Biochemist: The target is RNA 2',3'-cyclic phosphodiesterase from Betaproteobacteria.

Target sequence: MPEAAGRAAATQRLFFALWPDIELAAGLDAVATAAARRFGGRPTRRETLHLTLAFLGDIAISEVPALIDAGRHVVASPFELNIDRLGFWRHNRLLWAGCAPIAGLDRLIAQLQAALAAAGYPLAIRQHSFTPHLTLVRKLPASTPPGEVGGFPLGQLAAWPCSHFRLVESRLTASGSEYTPIAEFPLAA

Starting minibinder sequence: QQALFRFLFSFTDEQLDKYFHENPDIYREVKRDIRRQMRGGDDDDDEEGDGEEDAVDDYIDSLFFNQ

This is the structural model for those sequences.
């Protein structure tokens, strides 16, 4: 065991997420690319499109097995997401694709938060259902009219059956974040 | 600081977006606090500039908007 007192232990930046299937990822990538060509900004790379369930921040590598064990304790049923809208958040100039909250996703997040708290990693709990979303384009120009972004065509996207979730490492590079799956966890009825 | 986060956690995503847009000083303060936390909770105000903007936005979104 490395000596931990008074020195930074080696860490990994970790989060739990849902990853879209190849067909949905391709559809979202096409929307992100087209929107970025129309409005500017930096489109999310296809392989990094995801929906975050819980962001853990920088975690000591010695603690990662406990997080994997916490993920294994999550009991939540599979569900389906249908990404059907675009949204724009003005404060951070971010275009996202999403859907209305659904009970299956809310339940998964609640069960994940409970498992993490039981493992010693309590997360802040919001009072309202969060907006299910995937980031498509970042750093949209400040001059971008929100109405034009909201009216941008999304098209018909593939349904997203969610049958597992991931623990993922985020590593910042010169070209943005690189994501490496650490573990996968099935959803079970 | 904890009272501020508790207040912010009471918002819906749309309310929070509006609040940060209308209160950019508060958004900037939150970003500074998150950057500090990302370095292991060190109180040292060791600013490095904007090179980590995506990581800070991701962390803020995960706390409030769940990206």
């Amino acid at each position: 065991m490395p000596e931990a007192a008074g020195r930074a232990a080696a860490t990994q930046r970790l989060f739990f997420a849902l990853w879209p299937d190849i067909e949905l990822a391709a559809g979202l990538d096409a929307v992100a690319t087209a929107a970025a060509r129309r409005f500017g900004g930096r489109p999310t790379r296809r392989e990094t499109l995801h929906l975050t369930l819980a962001f853990l921040g920088d975690i000591a590598i010695s603690e990662v097995p406990a997080l994997i064990d916490a993920g294994r304790h999550v009991v939540a049923s599979p569900f389906e997401l249908n990404i059907d809208r675009l949204g724009f958040w003005r404060h951070n100039r971010l275009l996202w694709a999403g859907c209305a909250p659904i009970a299956g996703l809310d339940r998964l997040i609640a069960q994940l938060q409970a498992a993490l708290a039981a493992a010693g990693y309590p997360l802040a709990i919001r009072q309202h259902s969060f907006t299910p979303h995937l980031t498509l384009v970042r750093k949209l120009p400040a001059s971008t009219p929100p109405g034009e972004v909201g009216g941008f065509p999304l098209g018909q996207l593939a349904a997203w059956p969610c049958s597992h979730f991931r623990l993922v490492e985020s590593r910042l590079t010169a070209s943005g974040s690189e994501y490496t799956p650490i573990a996968e966890f099935p959803l079970a009825a | 600081q904890q009272a501020l986060f508790r207040f912010l956690f009471s918002f819906t995503d749309e309310q929070l977006d509006k609040y940060f847009h209308e209160n950019p000083d508060i958004y900037r303060e939150v970003k500074r606090d998150i950057r500090r936390q990302m370095r292991g909770g060190d109180d040292d105000d060791d600013e490095e500039g904007d090179g980590e903007e995506d990581a800070v936005d991701d962390y803020i979104d995960s706390l409030f908007f769940n990206q």

Structural biologist: Every structure and binding effect discussed here is computed, not measured.

Biochemist: What does F11L+T12S+D13P+N66I do to the starting binder?

Structural biologist: Predicted affinity increases. In the loop after the first helix, L11 gains a backbone hydrogen bond to target R126, while S12 only grazes target H128. P13 still rests on target W89 but gives up the aspartate's salt bridge to R126 and hydrogen bonds to T131. In the fourth helix, I66 meets target H133, whereas the asparagine engaged T52 and F130. Proline often suits the start of a helix, which may offset the lost polar contacts, but no substitution can take sole credit. This becomes the working design.

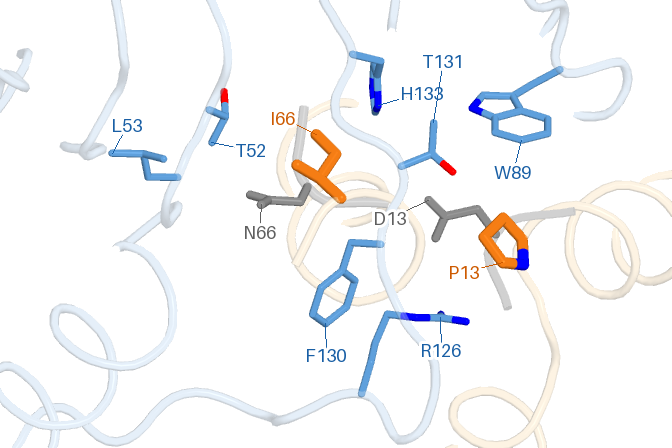
N66I and D13P with target residues including T52, W89, R126 and H133, with old side chains gray, new ones orange and the target's residues blue. These views use one predicted model apiece and draw its polar contacts as dashes; the text goes by what most predictions agree on, which may be fewer bonds.

Biochemist: What about adding F9R+D50E+D61S?

Structural biologist: That mutant is a better predicted binder, and all three substitutions carry forward. R9 lies against target A124, as the phenylalanine did, and position 61 stays peripheral. E50, in the fourth helix, forms a salt bridge with target R42, which the shorter aspartate hardly reached. Binder E53 also pairs with target K139. Better charge pairing with this basic patch plausibly contributes.

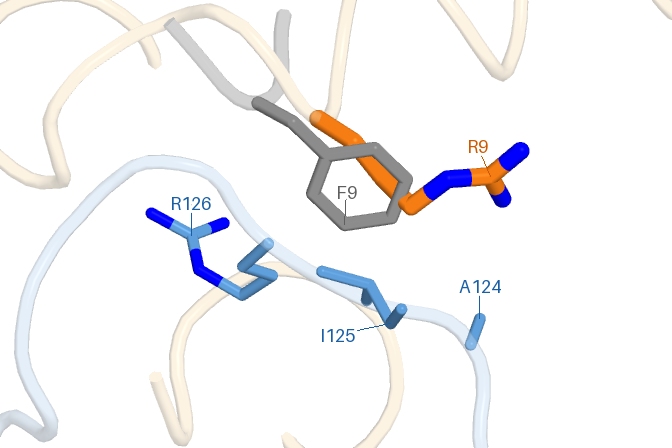
F9R beside target A124, I125 and R126.

Biochemist: How does S10T+F20Q+H21Y compare?

Structural biologist: Predicted binding is far weaker, and the binder adopts a different pose. Position 10 loses its backbone hydrogen bond to target H128. In the second helix, Q20 still touches target H91, but Y21 loses the histidine's hydrogen bond to target R90 and most of its contact with that loop. Two anchoring points suffer at once, which may explain the rearrangement.

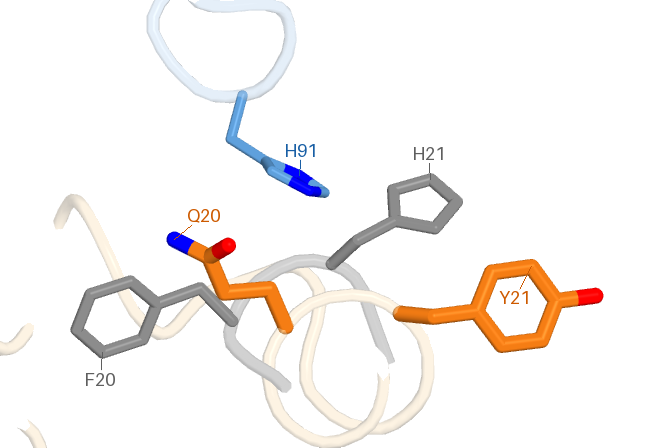
H21Y and F20Q near target H91, with the old binder laid onto the new pose.

Biochemist: And S10A+L11V+A55L+D58Q?

Structural biologist: Predicted affinity falls sharply. The backbone hydrogen bonds from binder positions 10 and 11 to target H128 and R126 both disappear. In the fourth helix, the larger L55 contacts target F55 and S170 instead of L172. Neutral Q58 hydrogen-bonds to target T52 but cannot replace the aspartate's salt bridge to R138. The new contacts apparently do not repay the losses.

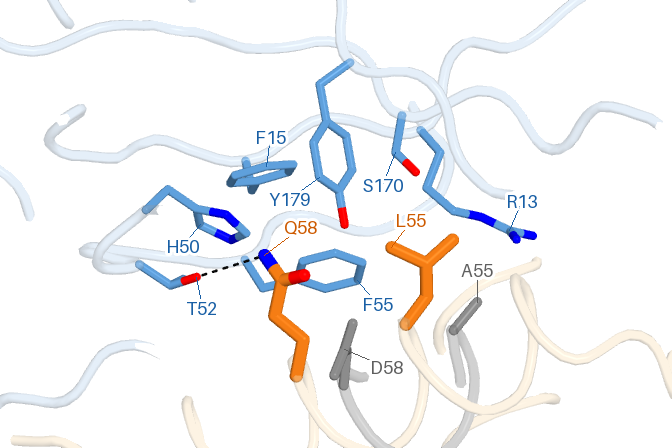
D58Q and A55L among target residues including T52, F55 and S170.

Biochemist: What happens with L11A+H21N+E50A+I66V?

Structural biologist: It is a much poorer predicted binder. A11 keeps the backbone bond to target R126, but N21 no longer hydrogen-bonds to target R90, and A50 has no carboxylate to offer target R42. The smaller V66 stays on target F130 while exchanging T52 for R126. The lost polar links are plausible causes, though their effects cannot be separated.

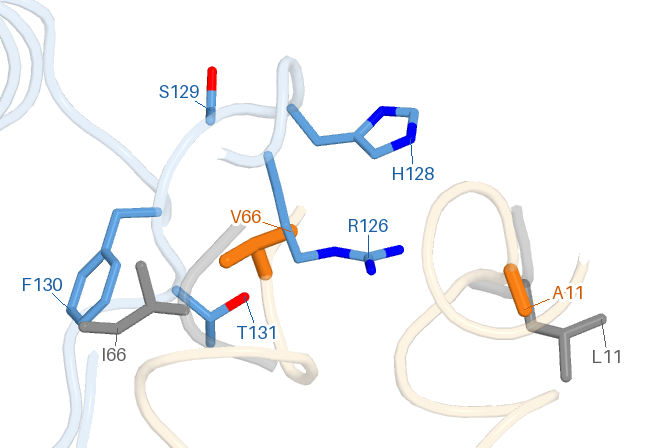
I66V and L11A near target R126, H128 and F130, with the old binder laid onto the new pose.

Biochemist: Where does Y59M+L63D+I66W land?

Structural biologist: Predicted affinity is lower, and the pose shifts. M59 retains contact with target F55 but not G57. D63 gains a salt bridge to target R126 and a hydrogen bond to the T131 backbone. W66, however, finds no lasting partner, whereas isoleucine sat against target T52 and F130. Tryptophan may be too bulky there, and a new salt bridge does not guarantee an overall gain.

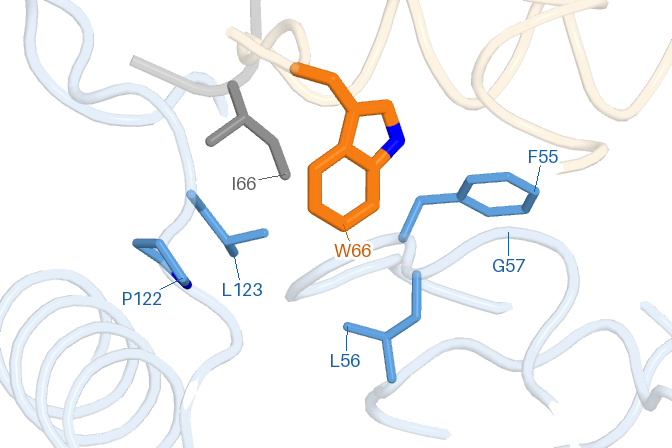
I66W with target F55, G57 and L123, with the old binder laid onto the new pose.

Biochemist: What does S10T do alone?

Structural biologist: It is predicted to destabilize the complex. The backbone hydrogen bond to target H128 goes, as does neighbouring S12's contact with that histidine. Threonine keeps a hydroxyl, but its branching may disturb the end of the first helix. Alanine lost the same bond in a combined mutant, so serine may help position the backbone. The drop is smaller than with S10T+F20Q+H21Y, suggesting that the other two substitutions together added harm.

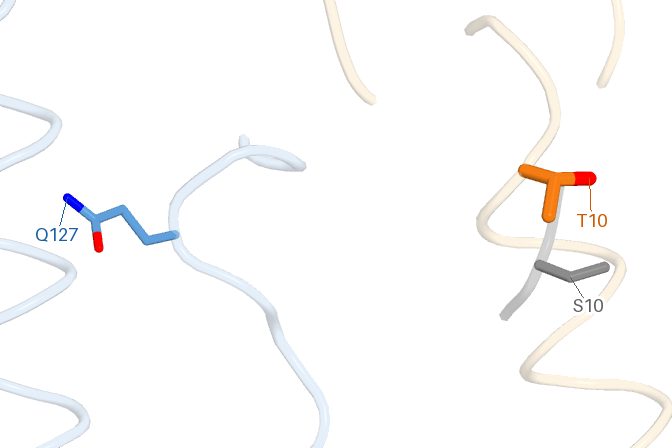
S10T beside target Q127.

Biochemist: And L8K?

Structural biologist: Predicted binding is weaker. Neither leucine nor lysine at this first-helix position makes a lasting target contact, so direct interactions do not explain it. The pose shifts, though, and binder R9, S10 and S12 lose their hold on target A124 and H128. Leucine may support the binder's own fold.

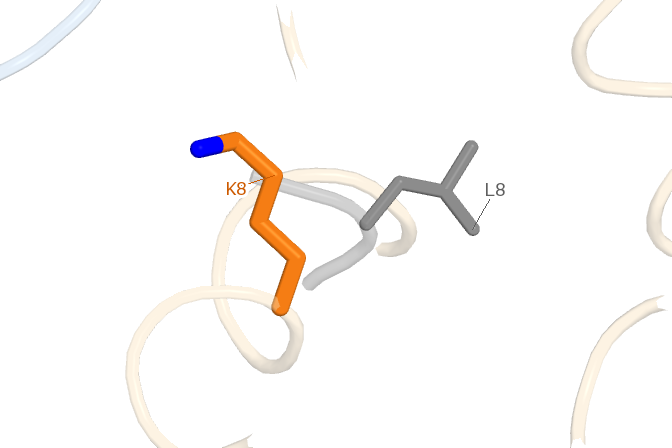
L8K, with no target residue close enough to be drawn.

Biochemist: What is the effect of G51P?

Structural biologist: Predicted affinity is higher. Glycine, early in the fourth helix, only brushed target L172 and G176. The proline ring sits against the target loop of A174, S175 and G176, adding nonpolar surface and probably stiffening the binder's backbone. Further along, binder L63 now reaches target F55, although E53 loses contact with target K139. This gain belongs to one substitution, and P51 joins the working design.

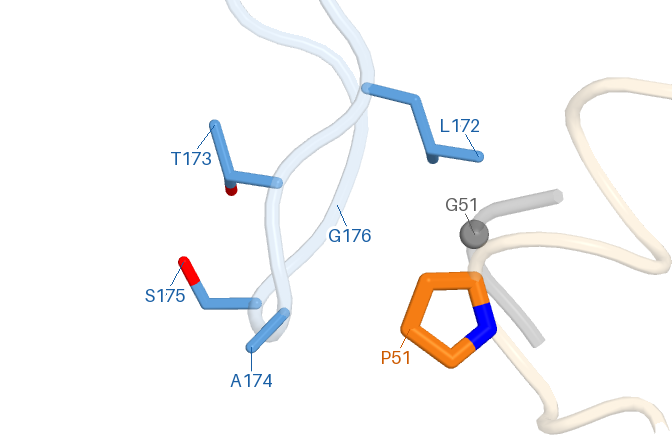
G51P beside target residues L172 to G176.

Biochemist: How does L11I+F20Q+D57E+D58F fare?

Structural biologist: Predicted affinity decreases steeply, and the binder cannot be placed reliably, so I can only say what is at stake. In the working design, L11 skims target H128, F20 lies against target H91, and D57 and D58 form salt bridges with target K139 and R138. Phenylalanine at 58 cannot pair with arginine, which is one possible cause.

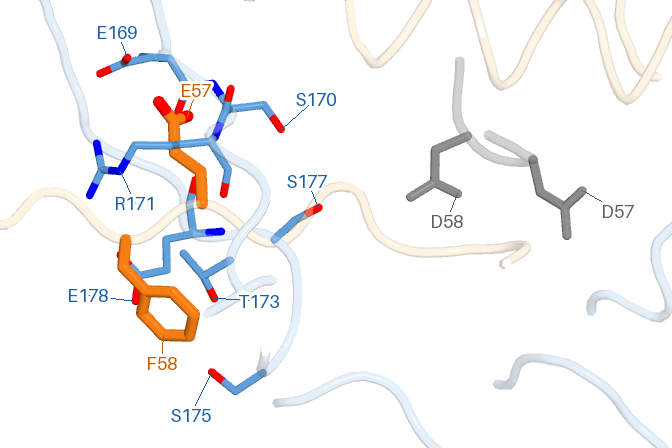
D58F and D57E near target S170, R171 and S177, with the mutant laid onto the earlier design's pose.

Biochemist: What about D54E+L63I+Q67Y?

Structural biologist: This mutant is a far poorer predicted binder, with a shifted pose. E54 keeps the salt bridge to target R42, adds one to R138 and hydrogen-bonds to S177. But I63 leaves target F55, and the terminal Y67 loses the glutamine's hydrogen bonds to target F55 and R126, along with its contact with L123. Releasing the binder's tail may outweigh the extra charge pairing.

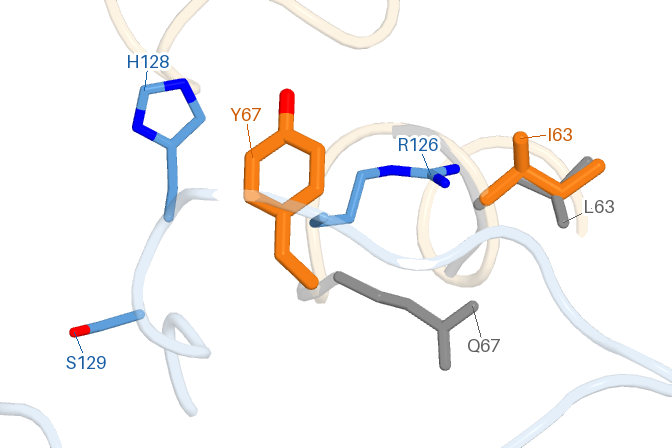
Q67Y and L63I near target R126, H128 and S129, with the old binder laid onto the new pose.

Biochemist: And D17E+R39M+E52M+D58E?

Structural biologist: Predicted binding is much weaker, and the contacts do not clearly say why. E17, in the second helix, keeps the hydrogen bonds to the backbone of target R90 and H91, and trades the one to H91's side chain for a salt bridge with R90. M39 hardly reaches the target, M52 touches target R13 as well as L172, and E58 still pairs with target R138. Binder D57 does lose its bridge to target K139. Perhaps the longer acids fit less precisely.

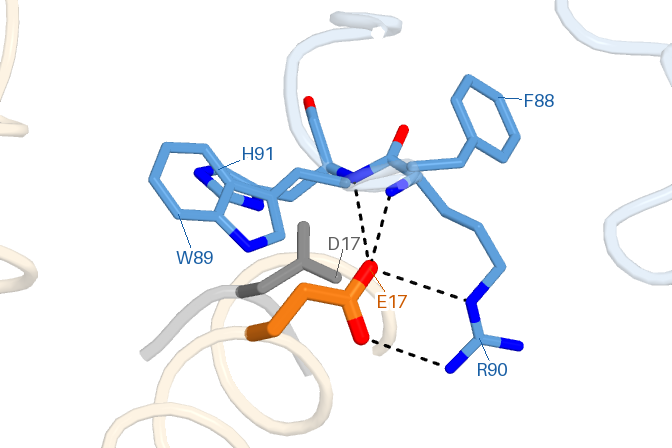
D17E beside target F88, W89, R90 and H91.

Biochemist: What comes of D17K+D58N+Y59F+F65Y?

Structural biologist: Predicted affinity is far lower, with no trustworthy placement of the binder. Lysine cannot accept the hydrogen bonds that D17 takes from the target's R90 and H91 backbone, and N58 lacks the charge for target R138. F59 drops the hydroxyl of a tyrosine that hydrogen-bonds to the target's own D58, while Y65 adds one where phenylalanine meets target W89 and H91. Any of these could contribute.

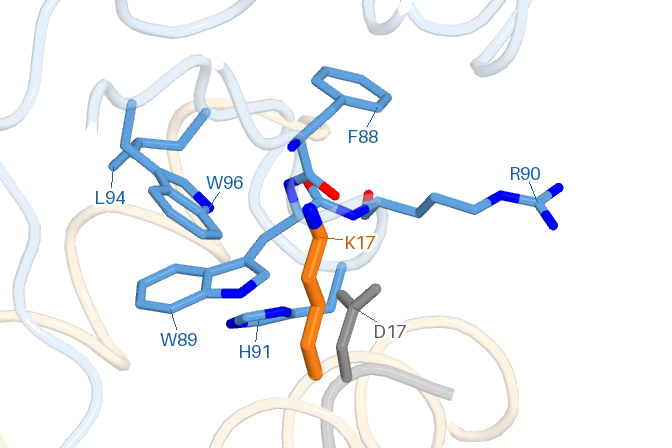
D17K near target W89, R90 and H91, with the mutant laid onto the earlier design's pose.

Biochemist: How about L11R+D17Y+A55W?

Structural biologist: These substitutions are predicted to destabilize the complex severely, and the pose is too uncertain to interpret. R11 adds positive charge near target H128, Y17 replaces the small carboxylate at the target's R90 and H91 loop, and W55 puts a large ring where alanine meets target L172. Crowding and lost hydrogen bonds are both reasonable guesses.

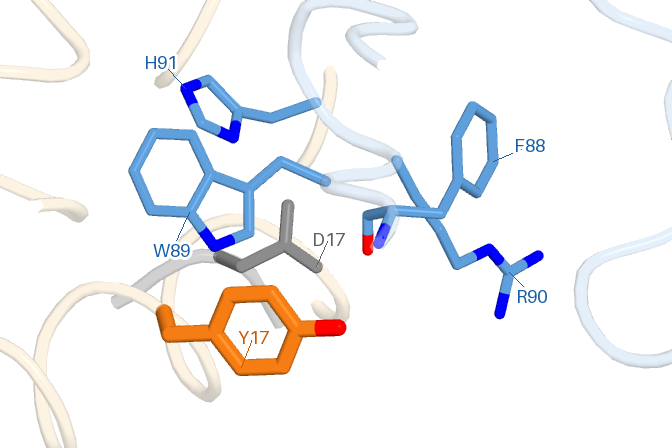
D17Y near target W89, R90 and H91, with the mutant laid onto the earlier design's pose.

Biochemist: And D17N+H21N+D54H+S62A?

Structural biologist: Predicted affinity drops greatly, again without a dependable pose. N17 and N21 alter two residues that hydrogen-bond to the target's R90 and H91 loop. H54 removes the acid paired with target R42, and A62 removes a hydroxyl beside target F55. Weakening two separate patches together may be too much.

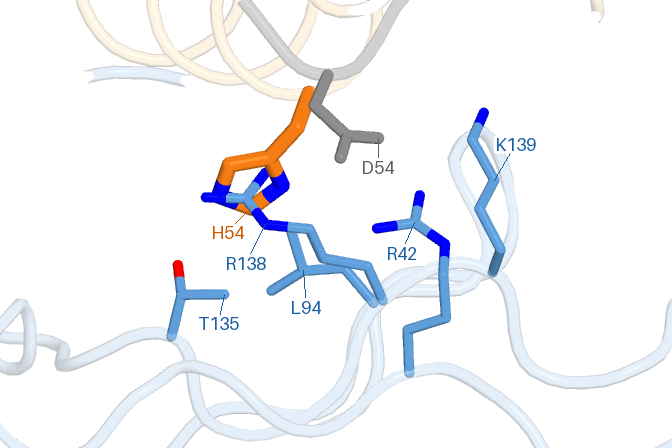
D54H near target R42, R138 and K139, with the mutant laid onto the earlier design's pose.

Biochemist: Which design is best overall?

Structural biologist: The one carrying F9R+F11L+T12S+D13P+D50E+G51P+D61S+N66I. Its predicted binding is far stronger than the starting binder's, and its interface is modelled with confidence.

Final sequence: QQALFRFLRSLSPEQLDKYFHENPDIYREVKRDIRRQMRGGDDDDDEEGEPEEDAVDDYISSLFFIQ

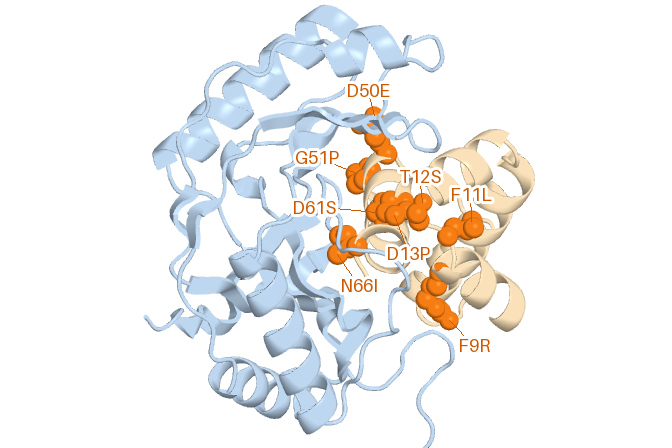
The whole final complex, with the target pale blue, the binder pale orange and side chains that differ from the start as orange spheres.

Biochemist: So what does this target want from a binder?

Structural biologist: The predictions favor acids along the fourth helix, with E50 and D54 facing target R42, D57 facing K139 and D58 facing R138. They favor proline at 51 against target A174 to G176, and a small residue at 55 beside L172. Binder Y59, S62 and L63 cover target F55, a medium-sized aliphatic side chain at 66 meets F130 and H133, and Q67 ties down the tail with hydrogen bonds.

The target's W89 to H91 stretch appears to want a short acid at 17, a hydrogen-bonding histidine at 21, and aromatic rings at 20, 27 and 65. Serine is preferred at 10, by target H128, and leucine at 8 despite its lack of direct contact.

The predictions argue against removing the paired acids or putting large rings at 17, 55 and 66. Every mutant altering D17 or D58 is a far poorer predicted binder, though always with other substitutions present. Only the preferences at 8, 10 and 51 rest on single substitutions, so the rest is more tentative.